Substitutions in a nanobody modelled against a Thermocrinis SCP2 domain-containing protein

The starting design was a 126-residue nanobody (VHH) set against an SCP2 domain-containing protein from Thermocrinis. All structures and effects described here were computed, and none rests on a binding measurement.

Target sequence: MLKATSEDIKIELRALAHKLEEGHREKLTKISPPILVAIELPHSFEKVLFLVGEGKIKEVHQEDISDSKIYLGYREFKRLLEKPQRILQYIASGRVRIKGDLRRVLSSLEVLSE

Starting nanobody: QVQLVESGGGLVQAGDSLRLSCAASGRTISNAIMGWFRQALGKEREFVAVIDTSLGSTYYTDSVKGRFTISRDNAKNTVYLQMNSLKPEDTAVYYCARMESGENVRLGRAADYDYWGQGTQVTVSS

A model of the two together, with the target as the first chain:
């Protein structure tokens, strides 16, 4: 059986981003400035980048758009949405990397995981 | 300005329990990374435990897993370290610390913590 392609995962991520935006729009307005979520694709060097905050989850193509960033794999992203309490274990193991305003990144995760 | 004040240290026997408190002032501990480090005589300061006060996520160094529990009371602006089954090797000055930001955040790296308490001595006799 072939593994899911990078394109399949990108399609899933865009659909998930839309669902999360609709489900959390009011709380997303309170995340300001926005944070960058960089999702690393399996078996690839590619990333999909989302700017999260100010009422939106928007795909972007530049990492420098925000001073506060979280980097994680596709699998870790999905697992954190299910159980955000994994966040510190993932940071400790290096599976999640955070740069910039730690408080704002953690607050954003709390919003997305409600 | 954030100030952190530890309390609850003392002299106890191996197998005893002790609870440390870290009272914060100046800023709320809600939505923060709060941690405990310790420094034994002649050794480097080492990571013990950390909590994300918003999500309740915790992480512990291997030598204290199952014996120590970090917790918080956001209403009292206080973080706790419950230390059970104490051993002589737990003897150290225990420090409370707060992390707010940084490049490539690392939970166990003392240099990444922005605010520190004065420390409280814990001595475990055999």
């Amino acid at each position: 059986m072939l593994k899911a392609t990078s394109e399949d995962i990108k399609i899933e991520l865009r659909a998930l981003a839309h669902k999360l935006e609709e489900g959390h729009r009011e709380k997303l307005t309170k995340i300001s400035p926005p944070i960058l979520v960089a999702i690393e694709l399996p078996h690839s060097f590619e990333k999909v980048l989302f700017l999260v905050g100010e009422g939106k989850i928007k795909e972007v193509h530049q990492e420098d758009i925000s001073d506060s960033k979280i980097y994680l794999g596709y699998r870790e992203f999905k697992r954190l949405l299910e159980k955000p309490q994994r966040i510190l274990q993932y940071i400790a193991s290096g599976r999640v990397r955070i740069k910039g305003d730690l408080r704002r990144v953690l607050s954003s995760l709390e919003v997305l995981s409600e | 300005q954030v100030q952190l004040v530890e309390s609850g240290g003392g002299l106890v026997q191996a197998g005893d329990s002790l609870r440390l408190s870290c009272a914060a002032s100046g800023r709320t501990i809600s939505n923060a990374i709060m941690g405990w480090f310790r420094q034994a005589l002649g050794k480097e300061r080492e990571f013990v435990a950390v909590i994300d006060t918003s999500l309740g996520s915790t992480y512990y160094t291997d030598s204290v897993k199952g014996r120590f529990t970090i917790s918080r009371d956001n209403a009292k602006n206080t973080v706790y370290l419950q230390m059970n089954s104490l051993k002589p090797e737990d003897t150290a000055v225990y420090y409370c610390a707060r992390m707010e930001s940084g490049e490539n955040v690392r939970l166990g790296r003392a240099a990444d913590y922005d605010y520190w308490g004065q420390g409280t001595q814990v001595t475990v006799s055999s």

Residues are numbered sequentially along each chain, not by an antibody scheme. The nanobody covered two helical stretches of the target, P84 to A92 and L102 to S113, along with the strand and loop between them. In CDR1, N31 lay against target R103 and hydrogen-bonded to target S107, while I33 met target L102 and L106. In CDR2, V50, D52 and S57 gathered around target L88, S54 and L55 reached target E110, and Y59 rested on target Q89 and A92. CDR3 made backbone hydrogen bonds to target I98, G100 and L102, and set its L107 against target L88, I91 and A92.

Each trial altered the incumbent, meaning the best design up to that point, and was compared with it.

Trial 1. D52N, in CDR2, was predicted to destabilize the complex severely. The new amide touched target L88 just as the carboxylate had, and binder E103 even gained a salt bridge to target K99. Nearby, however, binder V50 left target L88, and the hydrogen bonds from binder S54 to target E110 and from binder S57 to the target Q85 backbone disappeared. The cost seemed to lie in how CDR2 was seated, though the contacts did not show why so modest a change would disturb it.

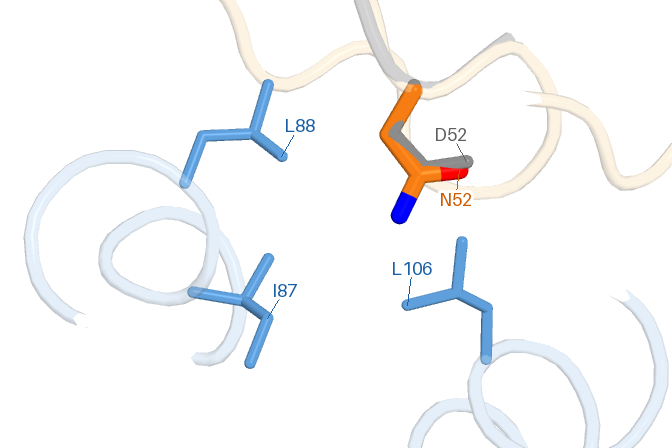
D52N beside target I87, L88 and L106, with the old side chain in gray, the new one in orange and target residues in blue. Throughout, dashed lines are the polar contacts of just the one model drawn; a bond that most other predictions lack is treated as absent in the text.

Trial 2. With M99F, in CDR3, predicted binding was weaker. Both side chains lay against target L102, and binder S101 picked up a contact with target G100. In CDR2, V50 lost target L88 and S57 lost its hydrogen bonds to the backbone of target Q85 and L88. A rigid ring adapts less readily than methionine and may have shifted the nanobody enough to loosen that loop.

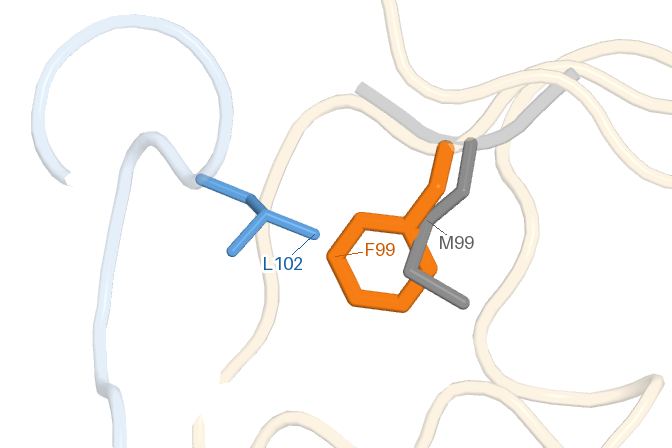
M99F next to target L102.

Trial 3. E100Y, also in CDR3, was predicted to be harmful. The glutamate had shared a backbone hydrogen bond with target L102, whereas the tyrosine kept no consistent contact with the target. Binder D52 gained target L106, but V50, S54 and L55 lost contacts with target L88, E110 and P84, respectively. Because the original bond came from the main chain, the side chain probably acted indirectly, through the shape of the loop.

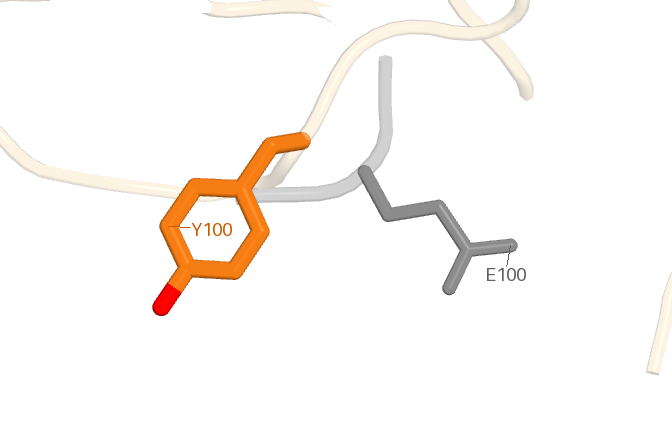
E100Y, with the old binder superimposed on the new pose and no target residue near enough to be drawn.

Trial 4. L107Y made the nanobody far less likely to bind, by the model. The CDR3 leucine had sat against a nonpolar patch formed by target L88, I91 and A92. The variant could not be placed reliably on the target, so there were no new contacts to examine. A longer, flat side chain ending in a hydroxyl plausibly did not fit a site that suited leucine.

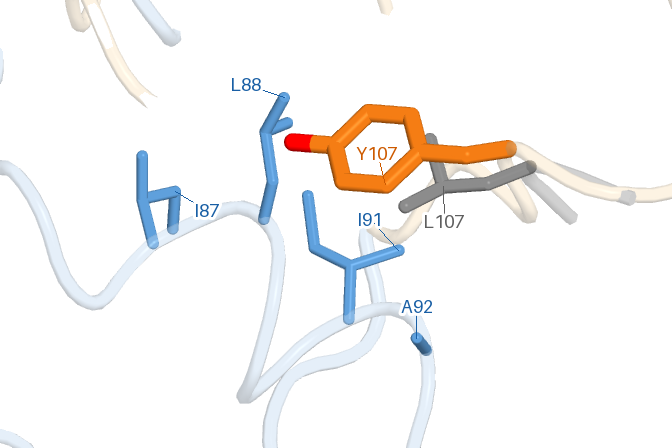
L107Y, with the variant superimposed on the earlier design's pose, near target I87, L88, I91 and A92.

Trial 5. Predicted binding was much weaker for N31K/L107D, and again no dependable binding arrangement emerged. Judging from the incumbent, the aspartate would put a charge against the nonpolar patch at target L88, I91 and A92. The lysine would replace a hydrogen-bond partner of target S107 and bring positive charge close to target R103. Either could have been damaging, and this trial did not separate them.

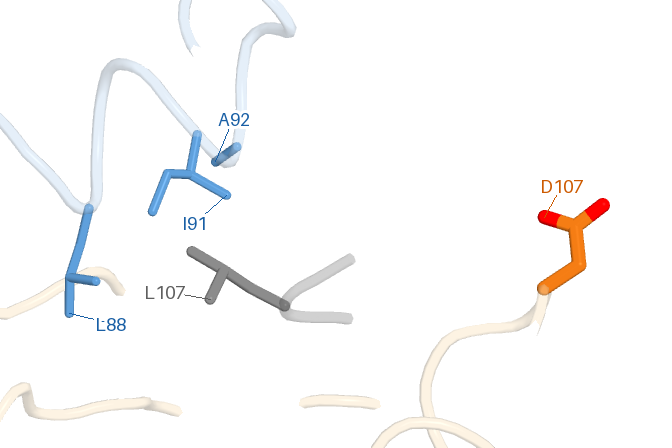
L107D, with the variant superimposed on the earlier design's pose, near target L88, I91 and A92.

Trial 6. The CDR2 pair S54N/L55Y was predicted to destabilize the complex. N54 preserved the hydrogen bond to target E110, while Y55 kept the leucine's contacts with target P84 and E110 and added a hydrogen bond to the E110 backbone. Along the same loop, though, V50 and S57 came away from target L88. The added bulk may have traded a close fit at that leucine for a local polar contact.

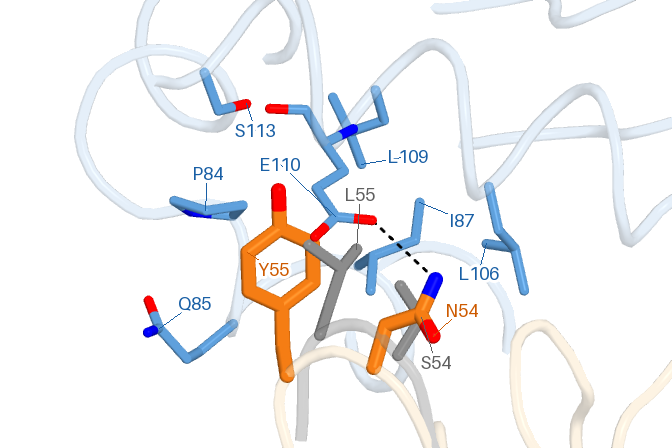
S54N/L55Y among target P84, Q85, I87, L106, L109, E110 and S113.

Trial 7. G102T, in CDR3, was predicted to stabilize the complex, and the variant became the incumbent. The glycine had made a backbone hydrogen bond to target G100. The threonine instead hydrogen-bonded to target D101 and to the backbone of target L102 and R103, and it also lay against R103. Binder D52 and L55 gained target L106 and binder E103 reached target G100, while V50, Y59 and M99 gave up target L88, Q89 and L102, respectively. A small hydroxyl side chain appeared well suited to the start of this target helix, where backbone groups lack their usual helical partners.

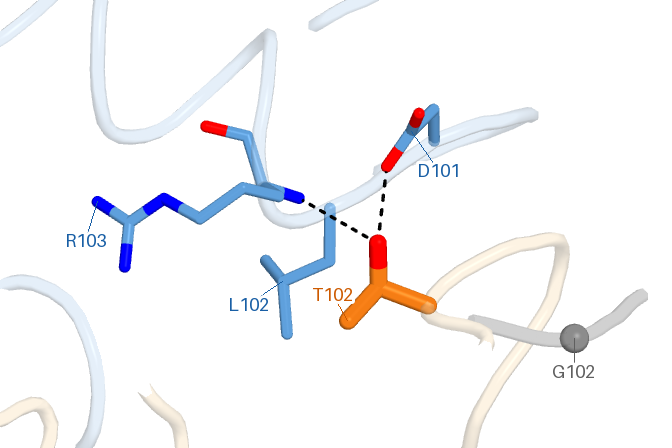
G102T, with the old binder superimposed on the new pose, beside target D101, L102 and R103.

Trial 8. L55K was predicted to be very harmful. In the incumbent, this CDR2 leucine nestled among target P84, L106, L109 and E110, but the lysine variant yielded no trustworthy placement. Although E110 offered an opposite charge, the rest of the site was nonpolar, and burying a lysine there probably cost more than a salt bridge could repay.

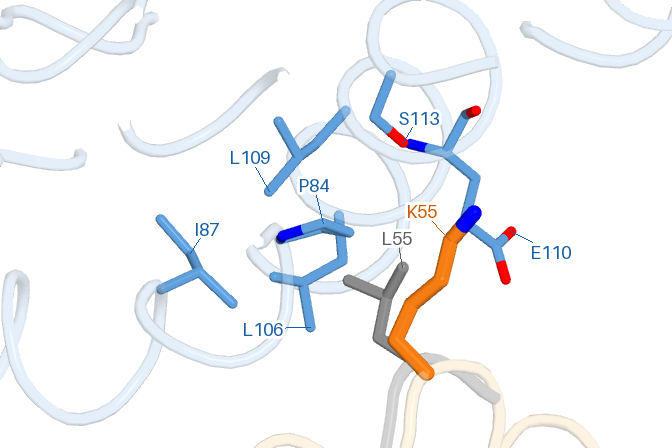
L55K, with the variant superimposed on the earlier design's pose, near target P84, I87, L106, L109, E110 and S113.

Trial 9. S54N, this time alone, was predicted to be harmless but no real improvement, and it was not kept. The serine had by now only grazed target E110. The asparagine lay against that residue and hydrogen-bonded to it, but binder L55 lost target L106, and the two effects may have cancelled. This result pointed to L55Y as the likelier problem in trial 6, although the incumbent had since changed.

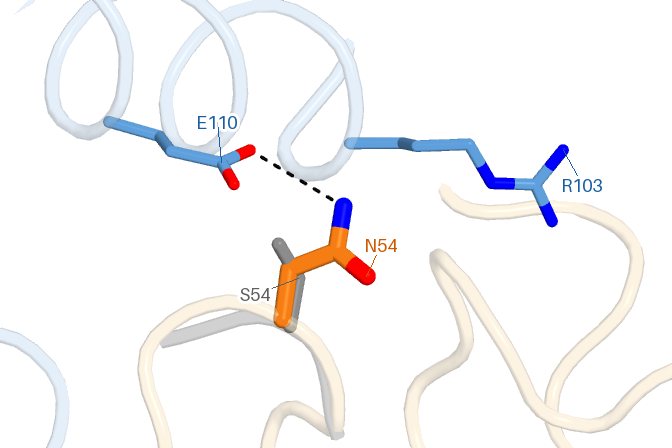
S54N near target R103 and E110.

Trial 10. S54Y left the design much less likely to bind, by the model. The tyrosine made fuller contact with target E110 than the serine had, and binder T102 gained a contact with target L102. These gains did not explain the outcome. One possibility was that a large ring was awkward to accommodate next to the charged E110, where smaller polar residues had been tolerated.

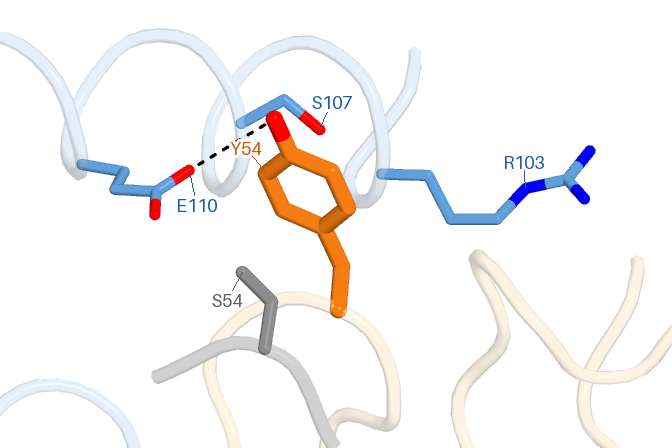
S54Y near target R103, S107 and E110.

Trial 11. Predicted binding became far weaker with T102I. The threonine's hydrogen bonds to target D101, L102 and R103 all vanished, and the isoleucine only brushed target G100. Binder N104 also lost its hydrogen bonds to the G100 backbone, and binder L55 lost target L106. Both residues branch at the beta carbon, so branching alone was not enough. The threonine's hydroxyl and smaller size were the likely basis of its advantage.

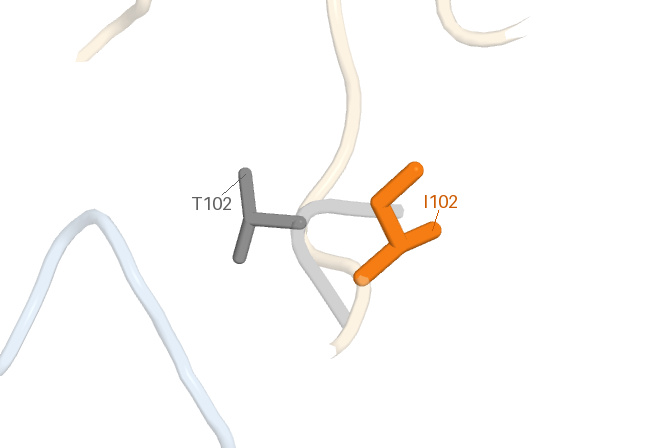
T102I, with the old binder superimposed on the new pose and no target residue within drawing range.

Trial 12. S54G/L55W was predicted to destabilize the complex greatly. G54 remained, like the serine, at the margin of target E110. The tryptophan kept target P84, L109 and E110 and extended to Q85 and I87, but it gave up target L106, as did binder D52. The large ring may have displaced CDR2 from L106, although the extra flexibility of glycine could also have contributed.

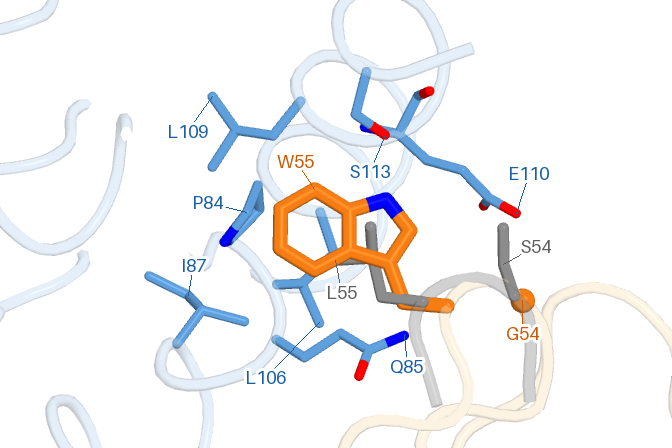
S54G/L55W among target P84, Q85, I87, L106, L109, E110 and S113.

Trial 13. E103Y, in CDR3, was predicted to be helpful and was carried forward alongside G102T. The glutamate had touched target G100 while holding its negative charge close to target D101. The tyrosine lay against both residues, and binder Y59 recovered its contact with target Q89. The substitution probably relieved charge repulsion while supplying a broad surface to rest on the target loop.

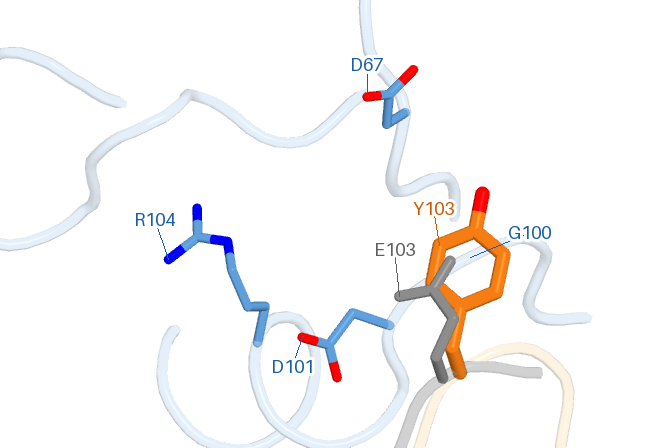
E103Y near target D67, G100, D101 and R104.

Trial 14. Predicted binding was stronger with D52S/S54G, and both substitutions joined the incumbent. The aspartate had lain against target L106, whereas the serine made only glancing contact with target L88 and L106. Position 54 still just skimmed target E110. No substantial new contact accounted for the gain. Smaller residues may have let CDR2 settle more easily, but neither substitution was tested alone. Simple loss of charge was an unlikely explanation, given the result for D52N.

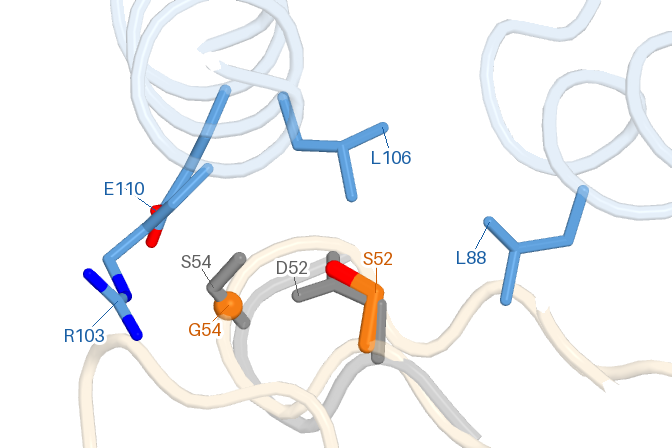
D52S/S54G near target L88, R103, L106 and E110.

Trial 15. N31S, in CDR1, made the design less likely to bind, by the model. The asparagine had rested against target R103 and hydrogen-bonded to it through its own backbone. The serine was left with only faint contact. Its shorter side chain presumably offered too little surface to keep CDR1 against the arginine.

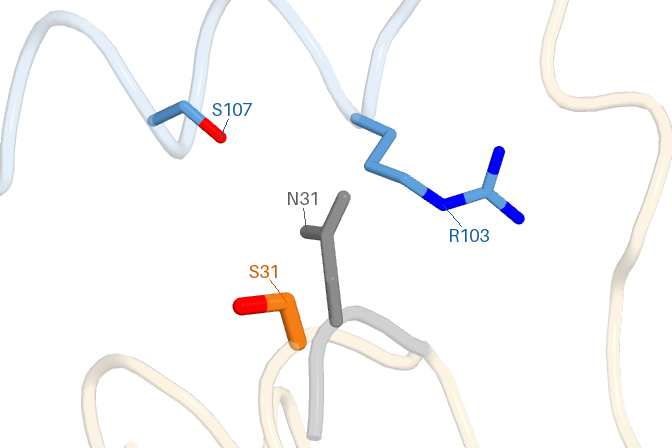
N31S near target R103 and S107.

Trial 16. S57G, in CDR2, was predicted to be severely harmful. The serine had fitted against target Q85 and L88 and hydrogen-bonded to their backbone, while the glycine scarcely reached L88. Binder L107 gained target L102, but N31 lost its side-on contact with target R103, and both I33 and L55 lost target L106. The serine thus seemed to act as an anchor whose removal loosened CDR1 as well as CDR2.

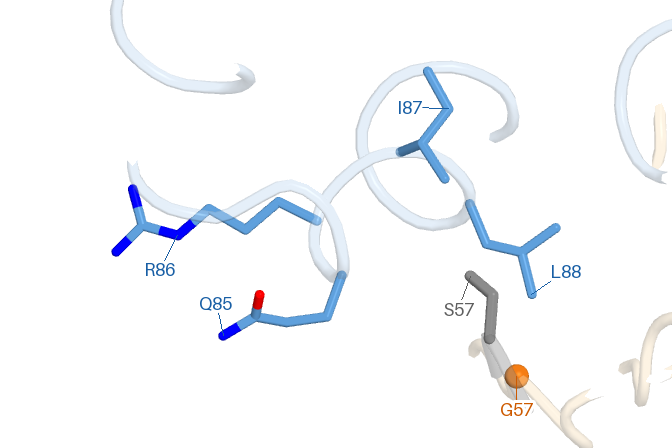
S57G beside target Q85, R86, I87 and L88.

The best design overall was the one from trial 14, carrying D52S/S54G/G102T/E103Y. Its predicted binding was much stronger than that of the starting design, and its interface was modelled with confidence.

Final nanobody: QVQLVESGGGLVQAGDSLRLSCAASGRTISNAIMGWFRQALGKEREFVAVISTGLGSTYYTDSVKGRFTISRDNAKNTVYLQMNSLKPEDTAVYYCARMESTYNVRLGRAADYDYWGQGTQVTVSS

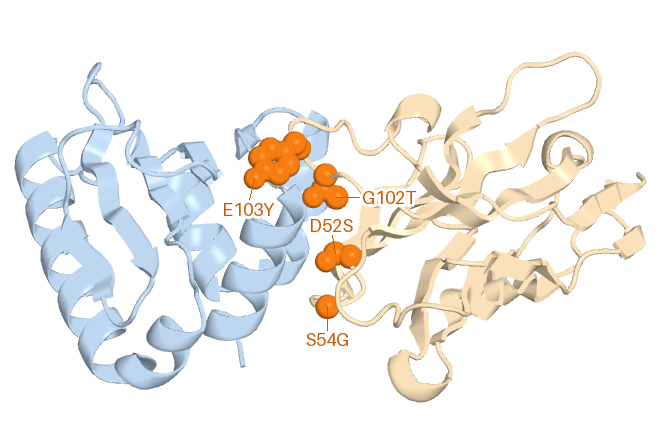
The whole final complex, with the target in pale blue, the binder in pale orange and the side chains that differ from the start as orange spheres.

For this target, the predictions favored moderately sized nonpolar side chains on the helical surfaces. Binder L107 covered target L88 and I91, and binder L55 covered target L106, L109 and E110. Every variant with an aromatic or charged residue at either position fared worse, though some carried a second substitution. Binder I33 and V105 against target L102, and Y59 against target L88, Q89 and A92, completed this surface but were never varied.

Around that core, the predictions favored small polar residues able to bond to the target's backbone: serine at binder position 57 for target Q85 and L88, and threonine at 102 for the turn from target D101 to R103. They also favored asparagine at 31 against target R103, and tyrosine in place of glutamate at 103 beside target D101. Binder M99, E100 and N104 contributed through their backbones, and aromatic replacements at 99 and 100 were disfavored. Positions 52 and 54 did best as the small serine and glycine pair, with asparagine at 52 and tyrosine at 54 both to be avoided. In these models, extra local contact from a bulky side chain was no assurance of a better complex, particularly when CDR2 lost its hold on target L88 or L106.